# Side-chain replacements in a minibinder against an Enterobacterales phage-related protein

The target was a phage-related protein from Enterobacterales, or possibly one domain of it.

Target sequence: MTDNEVYVAIRRQLLKQLAEAGIAIPVVAGFQSTKQGRADNFVMFFPIEEAAHGWQGRNYNIVGRDANHREIQLVEKTLQMQGIGTYQALTANDITATARMIVNSLPFVEALRKQHIGVQRASNLRTPFFINDQGNYEMSPSFDVKITHSRMITPNTAVVNALYSGIYRI

Starting binder sequence: SPEDEKLYAELEKLMDEFASKNPAKSKKLQNAFKALMKARDNLDNPIIKASYEAFKEVLVEMAKKKMSPEMFAKLMEILRKLQ

This is the structural model for those sequences.
């Protein structure tokens, strides 16, 4: 899966389960701040860390002289998630806490597992304060969640032909 | 488009009818509908378009559980014409 495919899957599932919980607001992947694309309230997430876990696997599919060689790597991403703005009687902290409950929930974990995305337990909720441009305190509630997926490339034909001529899978 | 405006007006009328007949069941469905209507204004943005499609899916899933078969069929007909 590409990074974009992973973010689309997470965004779609989180939006659906927030709406099912009564919070029908957009979910945005990354720092997408355009005048036309920014809502007054939303949940945002973005990658803050990425690691390759274990060893890189190889998959060979050989049919006659045509061979498919795939390099497969297990990837772990840490996503920071934040609720922005208010929704009805709910504060940004209420929105963020609900999103945290959702990503820890069985329906969310299972829905993403079916798409080959692993979801680990979310971190504790954090609510740091900062002073905005008007001199007022604002809260910035957030949490982290670790996800896992596979990344895949298909090497060029020259690499595959070299591997085909000299190597037997064990 | 003028045809889409007509279809959205029909959709809004259907949602209002459901809410008036089923006030206890309608809040979450109305929330999803309002989010869908808000997103429709910016469908040239691919992120907003993705949210629009997701809110439409949520609306259908909720409506299937909460609406009569007759009202749900009307909903699906309107949505099919909107693509």
């Amino acid at each position: 899966m590409t990074d974009n495919e992973v973010y689309v899957a997470i965004r779609r599932q989180l939006l659906k389960q927030l709406a099912e919980a009564g919070i029908a607001i957009p979910v945005v992947a990354g720092f997408q701040s355009t005048k036309q694309g920014r809502a007054d309230n939303f949940v945002m997430f973005f990658p803050i860390e990425e690691a390759a876990h274990g060893w890189q696997g190889r998959n060979y599919n050989i049919v006659g002289r045509d061979a498919n060689h795939r390099e497969i790597q297990l990837v772990e991403k840490t996503l920071q998630m934040q609720g922005i703005g208010t929704y009805q009687a709910l504060t940004a902290n209420d929105i963020t806490a609900t999103a945290r409950m959702i990503v820890n929930s069985l329906p969310f974990v299972e829905a993403l597992r079916k798409q080959h995305i692993g979801v680990q337990r979310a971190s504790n909720l954090r609510t740091p304060f900062f002073i905005n441009d008007q001199g007022n305190y604002e809260m910035s509630p957030s949490f982290d969640v670790k996800i896992t997926h596979s990344r895949m490339i298909t090497p060029n034909t020259a690499v595959v032909n070299a591997l085909y001529s000299g190597i037997y899978r064990i | 488009s003028p045809e889409d405006e007509k279809l959205y007006a029909e959709l809004e009328k259907l949602m209002d009818e459901f809410a008036s007949k089923n006030p206890a069941k309608s809040k979450k469905l109305q929330n999803a509908f309002k989010a869908l209507m808000k997103a429709r204004d910016n469908l040239d943005n691919p992120i907003i378009k993705a949210s629009y499609e997701a809110f439409k899916e949520v609306l259908v899933e909720m409506a299937k559980k909460k609406m009569s078969p007759e009202m749900f069929a009307k909903l699906m007909e309107i949505l099919r014409k909107l693509q």

All structures and outcomes below were computed from predictions of the binding interface, and none was measured.

## Candidate 1: V58->A

V58, on helix 3 of the binder, rested against target K16 and A19. Shortening it to alanine made the modelled interaction much weaker than that of the starting design, which remained the reference, meaning the best design so far. The candidate could not be placed reliably on the target. The two methyl groups that alanine lacks probably supplied important nonpolar packing.

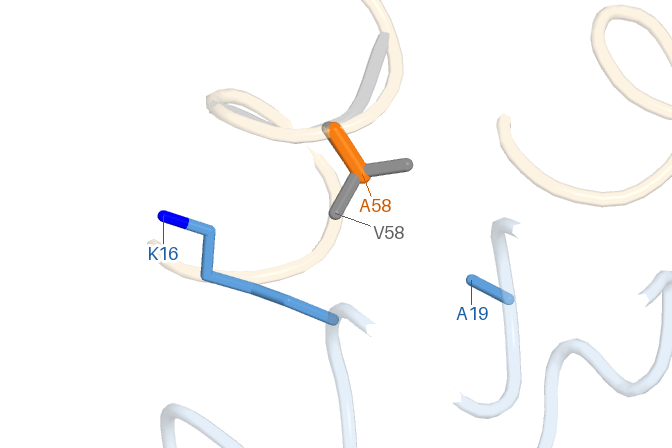
V58->A overlaid on the reference pose, with the old side chain in gray, the new one in orange, and target K16 and A19 in blue. Only one of the repeated predictions is pictured each time, with dashes for its possible hydrogen bonds; the description keeps to bonds found in a majority of the models.

## Candidate 2: S51->I

Isoleucine replaced binder S51, a helix 3 residue that only grazed target L15, P26 and V27. The calculation strongly disfavored this replacement, and the reference was unchanged. No dependable binding arrangement emerged, perhaps because a site that accommodated a small hydroxyl had no room for a branched hydrocarbon.

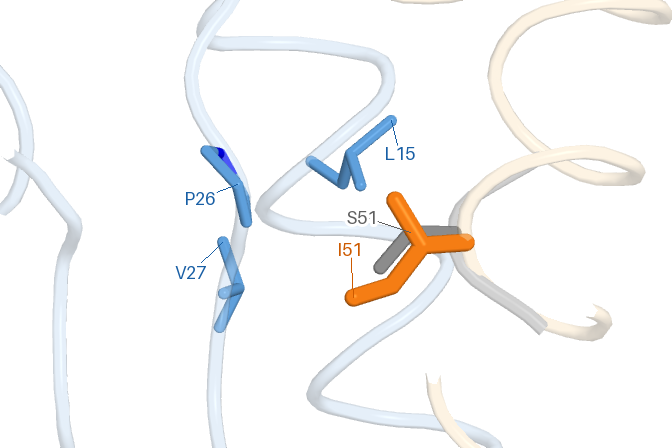
S51->I overlaid on the reference pose, near target L15, P26 and V27.

## Candidate 3: E61->S

Binder E61, on helix 3, formed a salt bridge with target K16 but also lay near the negatively charged target E20. With serine there, the modelled interaction became stronger, and this candidate became the reference. S61 had no consistent contact with the target, which suggests that relieving the repulsion was worth more than keeping the salt bridge.

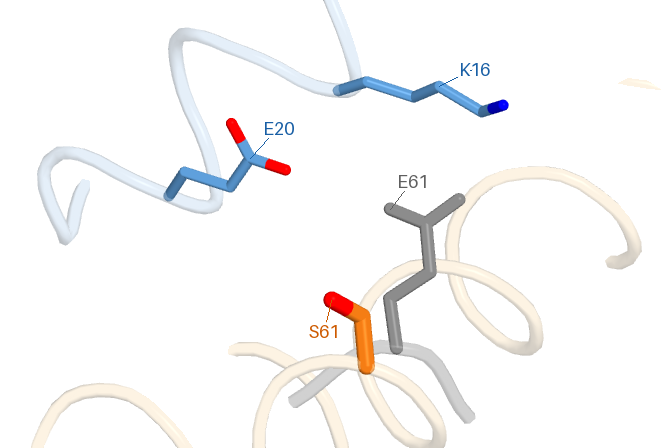
E61->S beside target K16 and E20.

## Candidate 4: N31->D and A50->L

On binder helix 2, N31 hydrogen-bonded to target Q88 and the backbone of target G22, while A50 on helix 3 brushed target R11. Replacing them with aspartate and leucine was computed to be highly unfavorable, and neither was kept. The predicted complex was too uncertain to give contacts. Aspartate lacks the amide hydrogens that asparagine can donate to a backbone carbonyl, but the bulk of leucine could also have been responsible.

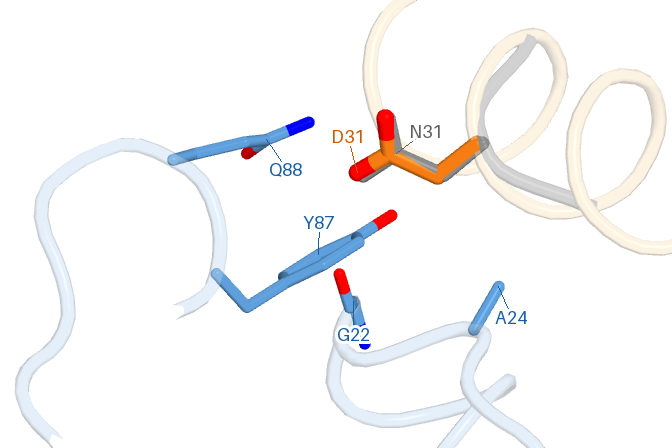
N31->D overlaid on the reference pose, among target G22, A24, Y87 and Q88.

## Candidate 5: A54->R

Arginine took the place of binder A54, which sat against target L15 from helix 3. This was expected to reduce affinity sharply, so alanine stayed. The prediction found no convincing placement for the binder. A long, charged side chain was probably a poor match for a leucine surface flanked by the positive target residues R12 and K16.

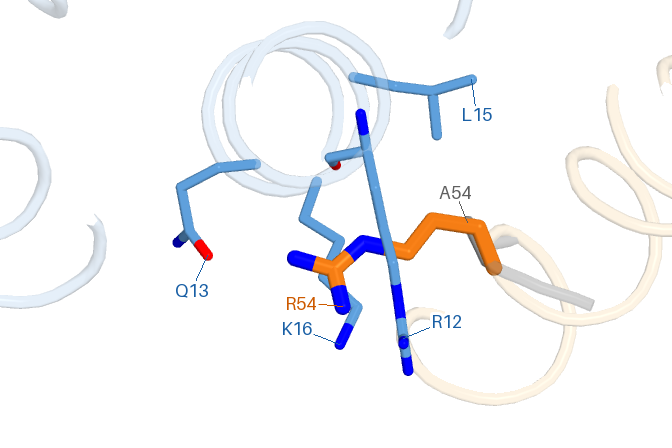
A54->R overlaid on the reference pose, with target R12, Q13, L15 and K16.

## Candidate 6: K27->E

Binder K27, on helix 2, made only glancing contact with target Q88. Reversing its charge with glutamate left the modelled interaction essentially unchanged, and the reference kept lysine. E27 touched Q88 just as lightly, so the position seemed too peripheral for its charge to matter much.

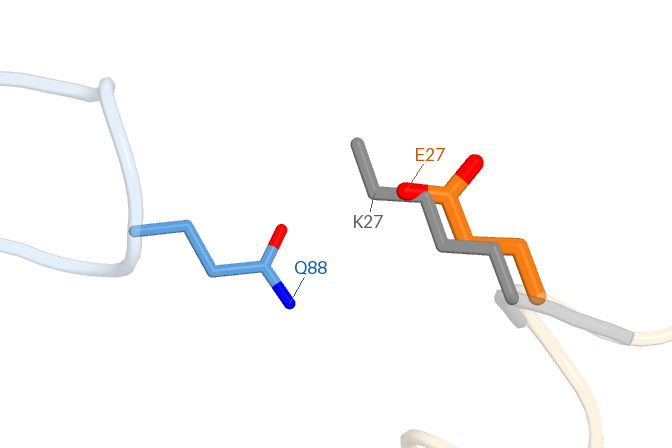
K27->E next to target Q88.

## Candidate 7: N31->H

Histidine replaced binder N31, the hydrogen-bond partner of target Q88 and the G22 backbone. The modelled interaction weakened greatly, and the candidate was set aside. Its position on the target was unresolved. Although histidine can form hydrogen bonds, its ring may not have matched the size and geometry of the smaller amide.

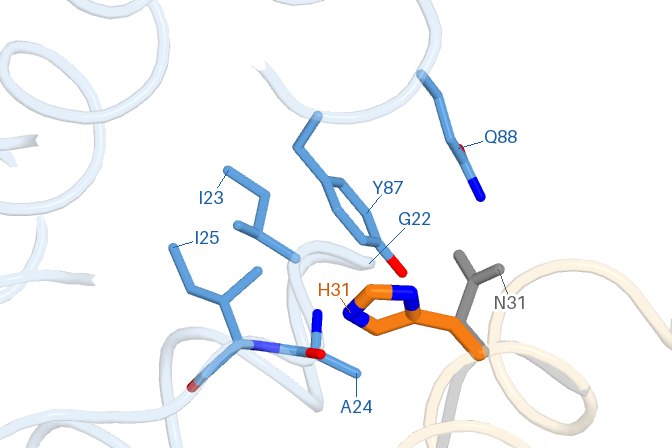
N31->H overlaid on the reference pose, near target G22 to I25, Y87 and Q88.

## Candidate 8: A35->K

From binder helix 2, A35 lay against A24 in a target loop. Lysine at this position was heavily disfavored by the calculation and was not retained. There was no trustworthy complex to inspect, but two alanines in contact imply a close approach, likely with little space for a long side chain or for water around its charge.

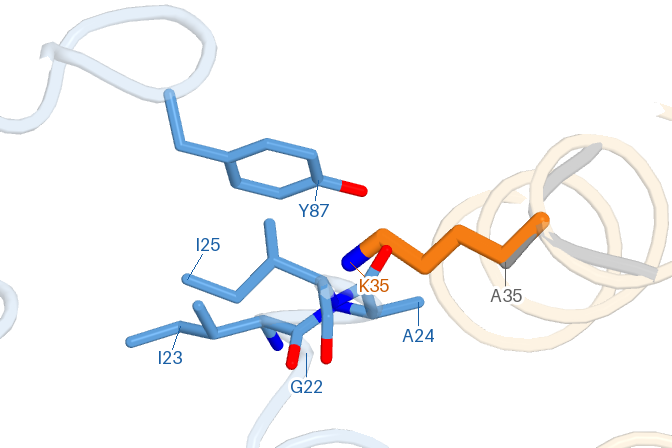
A35->K overlaid on the reference pose, beside target G22 to I25 and Y87.

## Candidate 9: A54->I

Binder A54, whose methyl group met target L15, was replaced with isoleucine. The modelled interaction became much stronger, and the candidate, carrying S61 and I54, became the reference.

I54 packed against both L15 and K16 of the target, and contacts shifted around it. Binder S51 and the backbone of binder I47 gained hydrogen bonds to target R11, binder F55 reached target A19, and binder E57 lost its salt bridge to target R12. Given the result with arginine, the benefit probably came from compact nonpolar bulk, which suits leucine and the hydrocarbon stem of lysine.

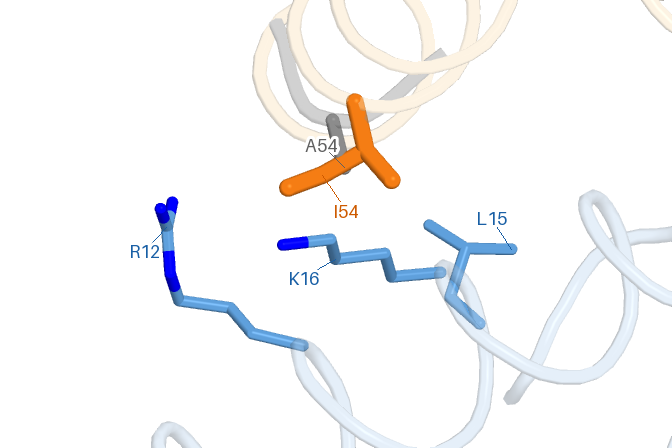
A54->I with target R12, L15 and K16.

## Candidate 10: K28->L

In the reference, K28 on binder helix 2 leaned on target A21 and G22. Leucine there was expected to reduce affinity greatly, so lysine remained. The binder no longer settled into a well-defined pose. Lysine's reach and polar tip may have suited the exposed backbone at the end of the target helix better than a branched hydrocarbon did.

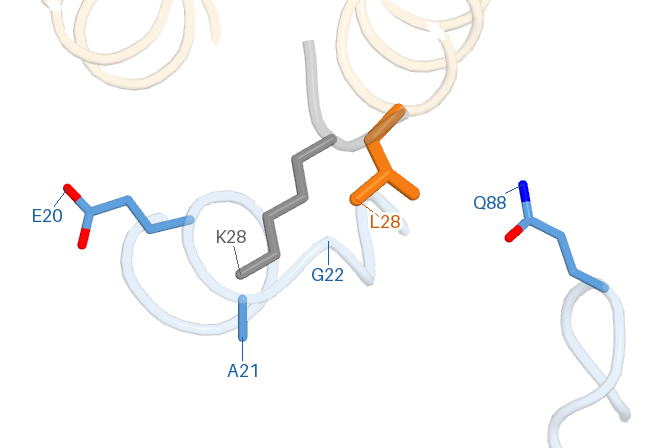
K28->L overlaid on the reference pose, near target E20, A21, G22 and Q88.

## Candidate 11: A50->D and F55->Y

Aspartate and tyrosine entered binder helix 3 together. A50 had scarcely reached target R11, whereas F55 had covered target L15, A19 and A24. The pair was computed to be favorable, and both replacements passed into the new reference.

D50 formed salt bridges with target R11 and R12 and also packed against R12. Y55 preserved the ring's contacts and added a hydrogen bond to the backbone of target I25. Both charge pairing and the added hydroxyl were plausible contributors, but their shares could not be separated.

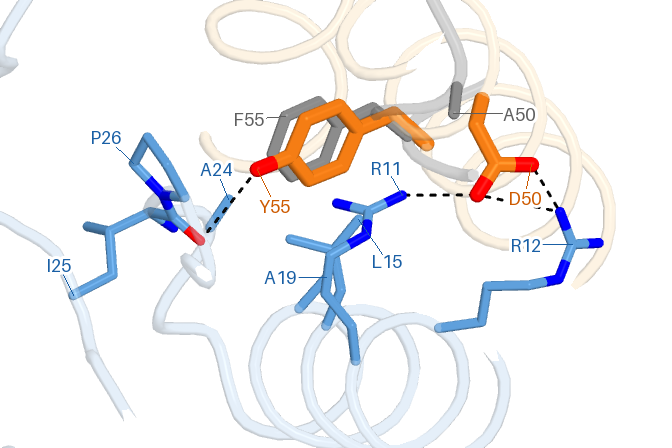
F55->Y and A50->D with target R11, R12, L15, A19, A24, I25 and P26.

## Candidate 12: N31->P and M62->D

Binder N31 now hydrogen-bonded to target Y87 as well as Q88 and the G22 backbone, and binder M62, on helix 3, lay along target E20. With proline and aspartate in their places, the modelled interaction became weaker, and the reference stood.

P31 touched G22 without those hydrogen bonds, and D62 had no lasting target contact. Binder K28 traded its packing on target A21 and G22 for a hydrogen bond to the E20 backbone. The cost could have come from losing the amide, from putting an acid in place of methionine near E20, or from both.

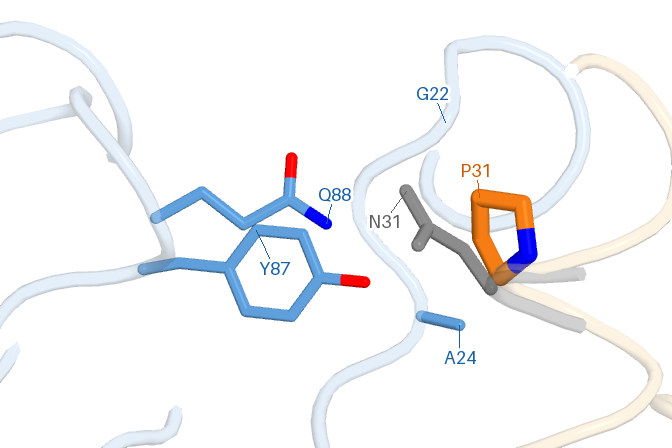
N31->P among target G22, A24, Y87 and Q88.

## Candidate 13: A39->V and D50->E

Valine replaced binder A39, which had no regular target contact from helix 2, and glutamate replaced binder D50, the partner of target R11 and R12. The calculation was about neutral toward the pair, and neither was adopted. V39 gained no steady contact, while E50 kept both salt bridges and the packing on R12. The flexible arginines apparently accommodated either length of acid.

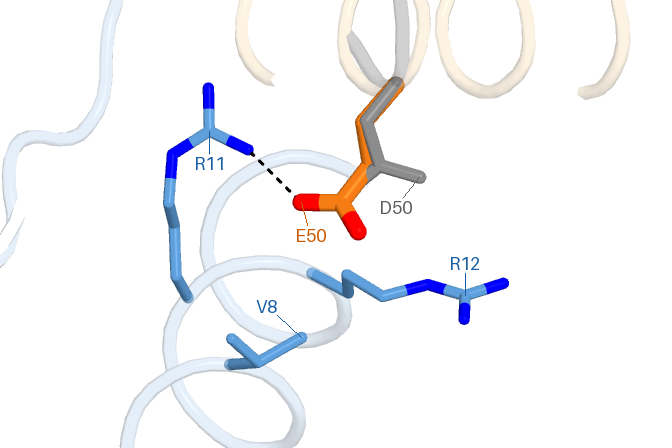
D50->E near target V8, R11 and R12.

## Candidate 14: I47->V and D50->T

On binder helix 3, I47 contacted target Q32, and D50 paired with target R11 and R12. Changing them to valine and threonine left predicted affinity about the same, so the reference was retained.

V47 lost the Q32 contact, but its backbone hydrogen-bonded to R11. T50 still packed against R12, without salt bridges. Either those bridges contributed little, or the new hydrogen bond offset their loss.

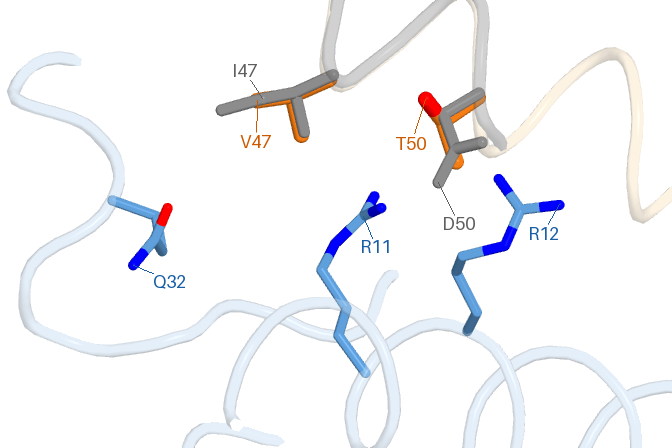
D50->T and I47->V with target R11, R12 and Q32.

## Candidate 15: V58->K

Lysine replaced binder V58, which by now nestled among target K16, A19 and E20. This was computed to be very unfavorable, and valine stayed. No reliable binding mode was found. Lysine might have paired with E20, but it would also have brought positive charge near K16 and disturbed the packing. Together with the alanine result, this suggested a need for a medium-sized nonpolar residue.

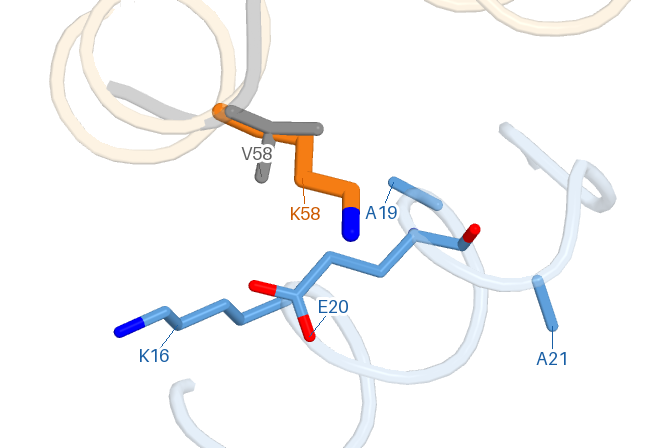
V58->K overlaid on the reference pose, beside target K16, A19, E20 and A21.

## Candidate 16: N31->Y

Binder N31, with its hydrogen bonds to target Y87, Q88 and the G22 backbone, was exchanged for tyrosine. The calculation disfavored the replacement, and it was dropped. Y31 packed against all three residues but hydrogen-bonded only to Q88. Added surface contact apparently did not make up for the amide's bonding pattern, in keeping with the other replacements at this position.

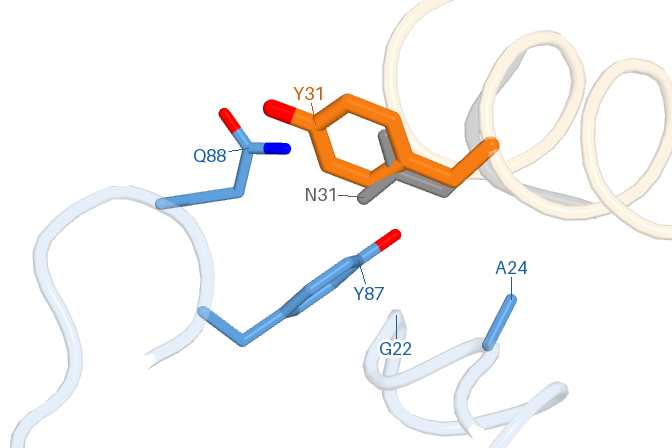
N31->Y with target G22, A24, Y87 and Q88.

## Candidate 17: Y55->A

Binder Y55 spanned target L15, A19 and A24 and hydrogen-bonded to the I25 backbone. Cutting it back to alanine made the modelled interaction far weaker, so the reference kept tyrosine. The candidate's placement was too doubtful to read contacts from. Removing the ring probably left a gap in the nonpolar center of the interface, besides eliminating the hydrogen bond.

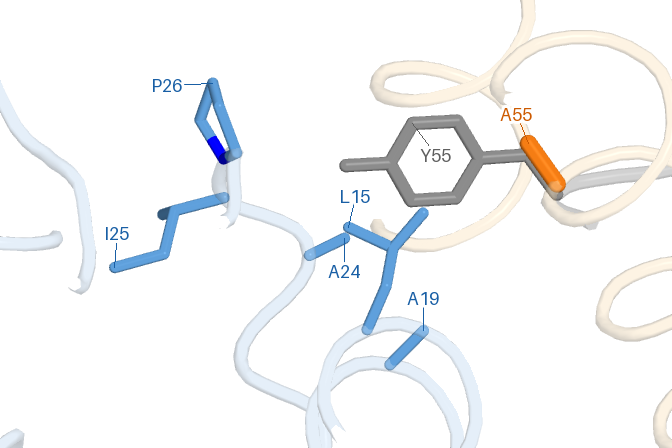
Y55->A overlaid on the reference pose, among target L15, A19, A24, I25 and P26.

## Candidate 18: K27->R and D50->N

Arginine replaced binder K27, which skimmed target Q88, and asparagine replaced binder D50, which bridged target R11 and R12. The pair was expected to reduce affinity greatly and was not carried forward.

R27 made only faint contact with target G22 and Q88. N50 merely grazed R11, having lost both salt bridges and the packing on R12. Binder E57 also lost a salt bridge that it made to target K16 in the reference. Since uncharged threonine had been tolerated alongside V47, losing contact with R12 may have mattered more than losing the charge. An effect of R27 could not be excluded, and the contacts did not fully explain so large a drop.

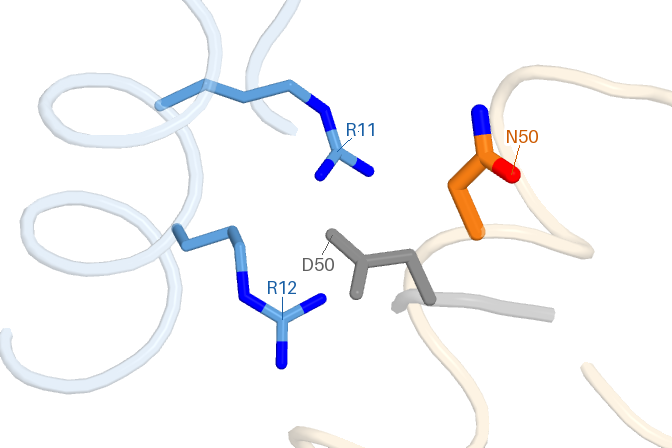
D50->N beside target R11 and R12.

## The final design

Candidate 11 was the best overall, carrying A50->D, A54->I, F55->Y and E61->S, all on helix 3. Its interface was predicted with confidence, and its modelled interaction was much stronger than that of the starting design.

Final binder sequence: SPEDEKLYAELEKLMDEFASKNPAKSKKLQNAFKALMKARDNLDNPIIKDSYEIYKEVLVSMAKKKMSPEMFAKLMEILRKLQ

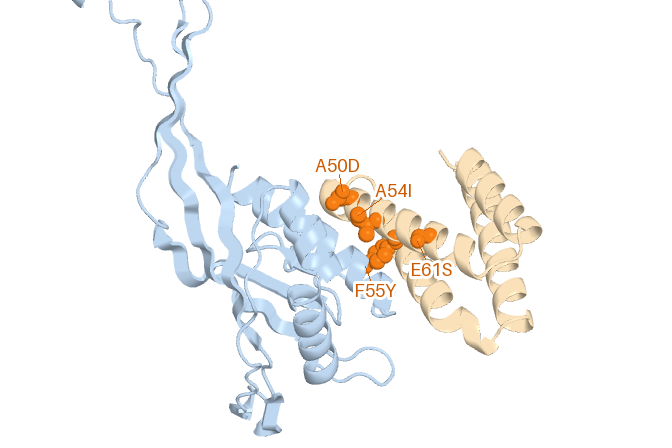
The whole final complex, with the target in pale blue, the binder in pale orange, and side chains that differ from the start as orange spheres.

## What this target wants from a binder

The predictions favored a nonpolar core on binder helix 3, facing target L15, K16, A19 and A24: isoleucine at 54, an aromatic ring at 55 and valine at 58. Tyrosine at 55 also reached the backbone of target I25. Alanine was much less favorable at all three positions, as were long positive side chains at 54 and 58.

Around that core, the calculation accepted aspartate, glutamate or threonine at binder position 50, all touching target R12, although each was tested only alongside another replacement. It preferred serine to isoleucine at 51, and serine to glutamate at 61, near target E20. Binder I47, E57 and M62 added contacts with target Q32, K16 and E20, respectively, whose individual worth was not isolated.

On binder helix 2, the predictions favored lysine at 28, a small alanine at 35, and asparagine at 31 to bond with target G22, Y87 and Q88. They argued against crowding the close contacts, giving up that amide's hydrogen bonds, and placing like charges side by side.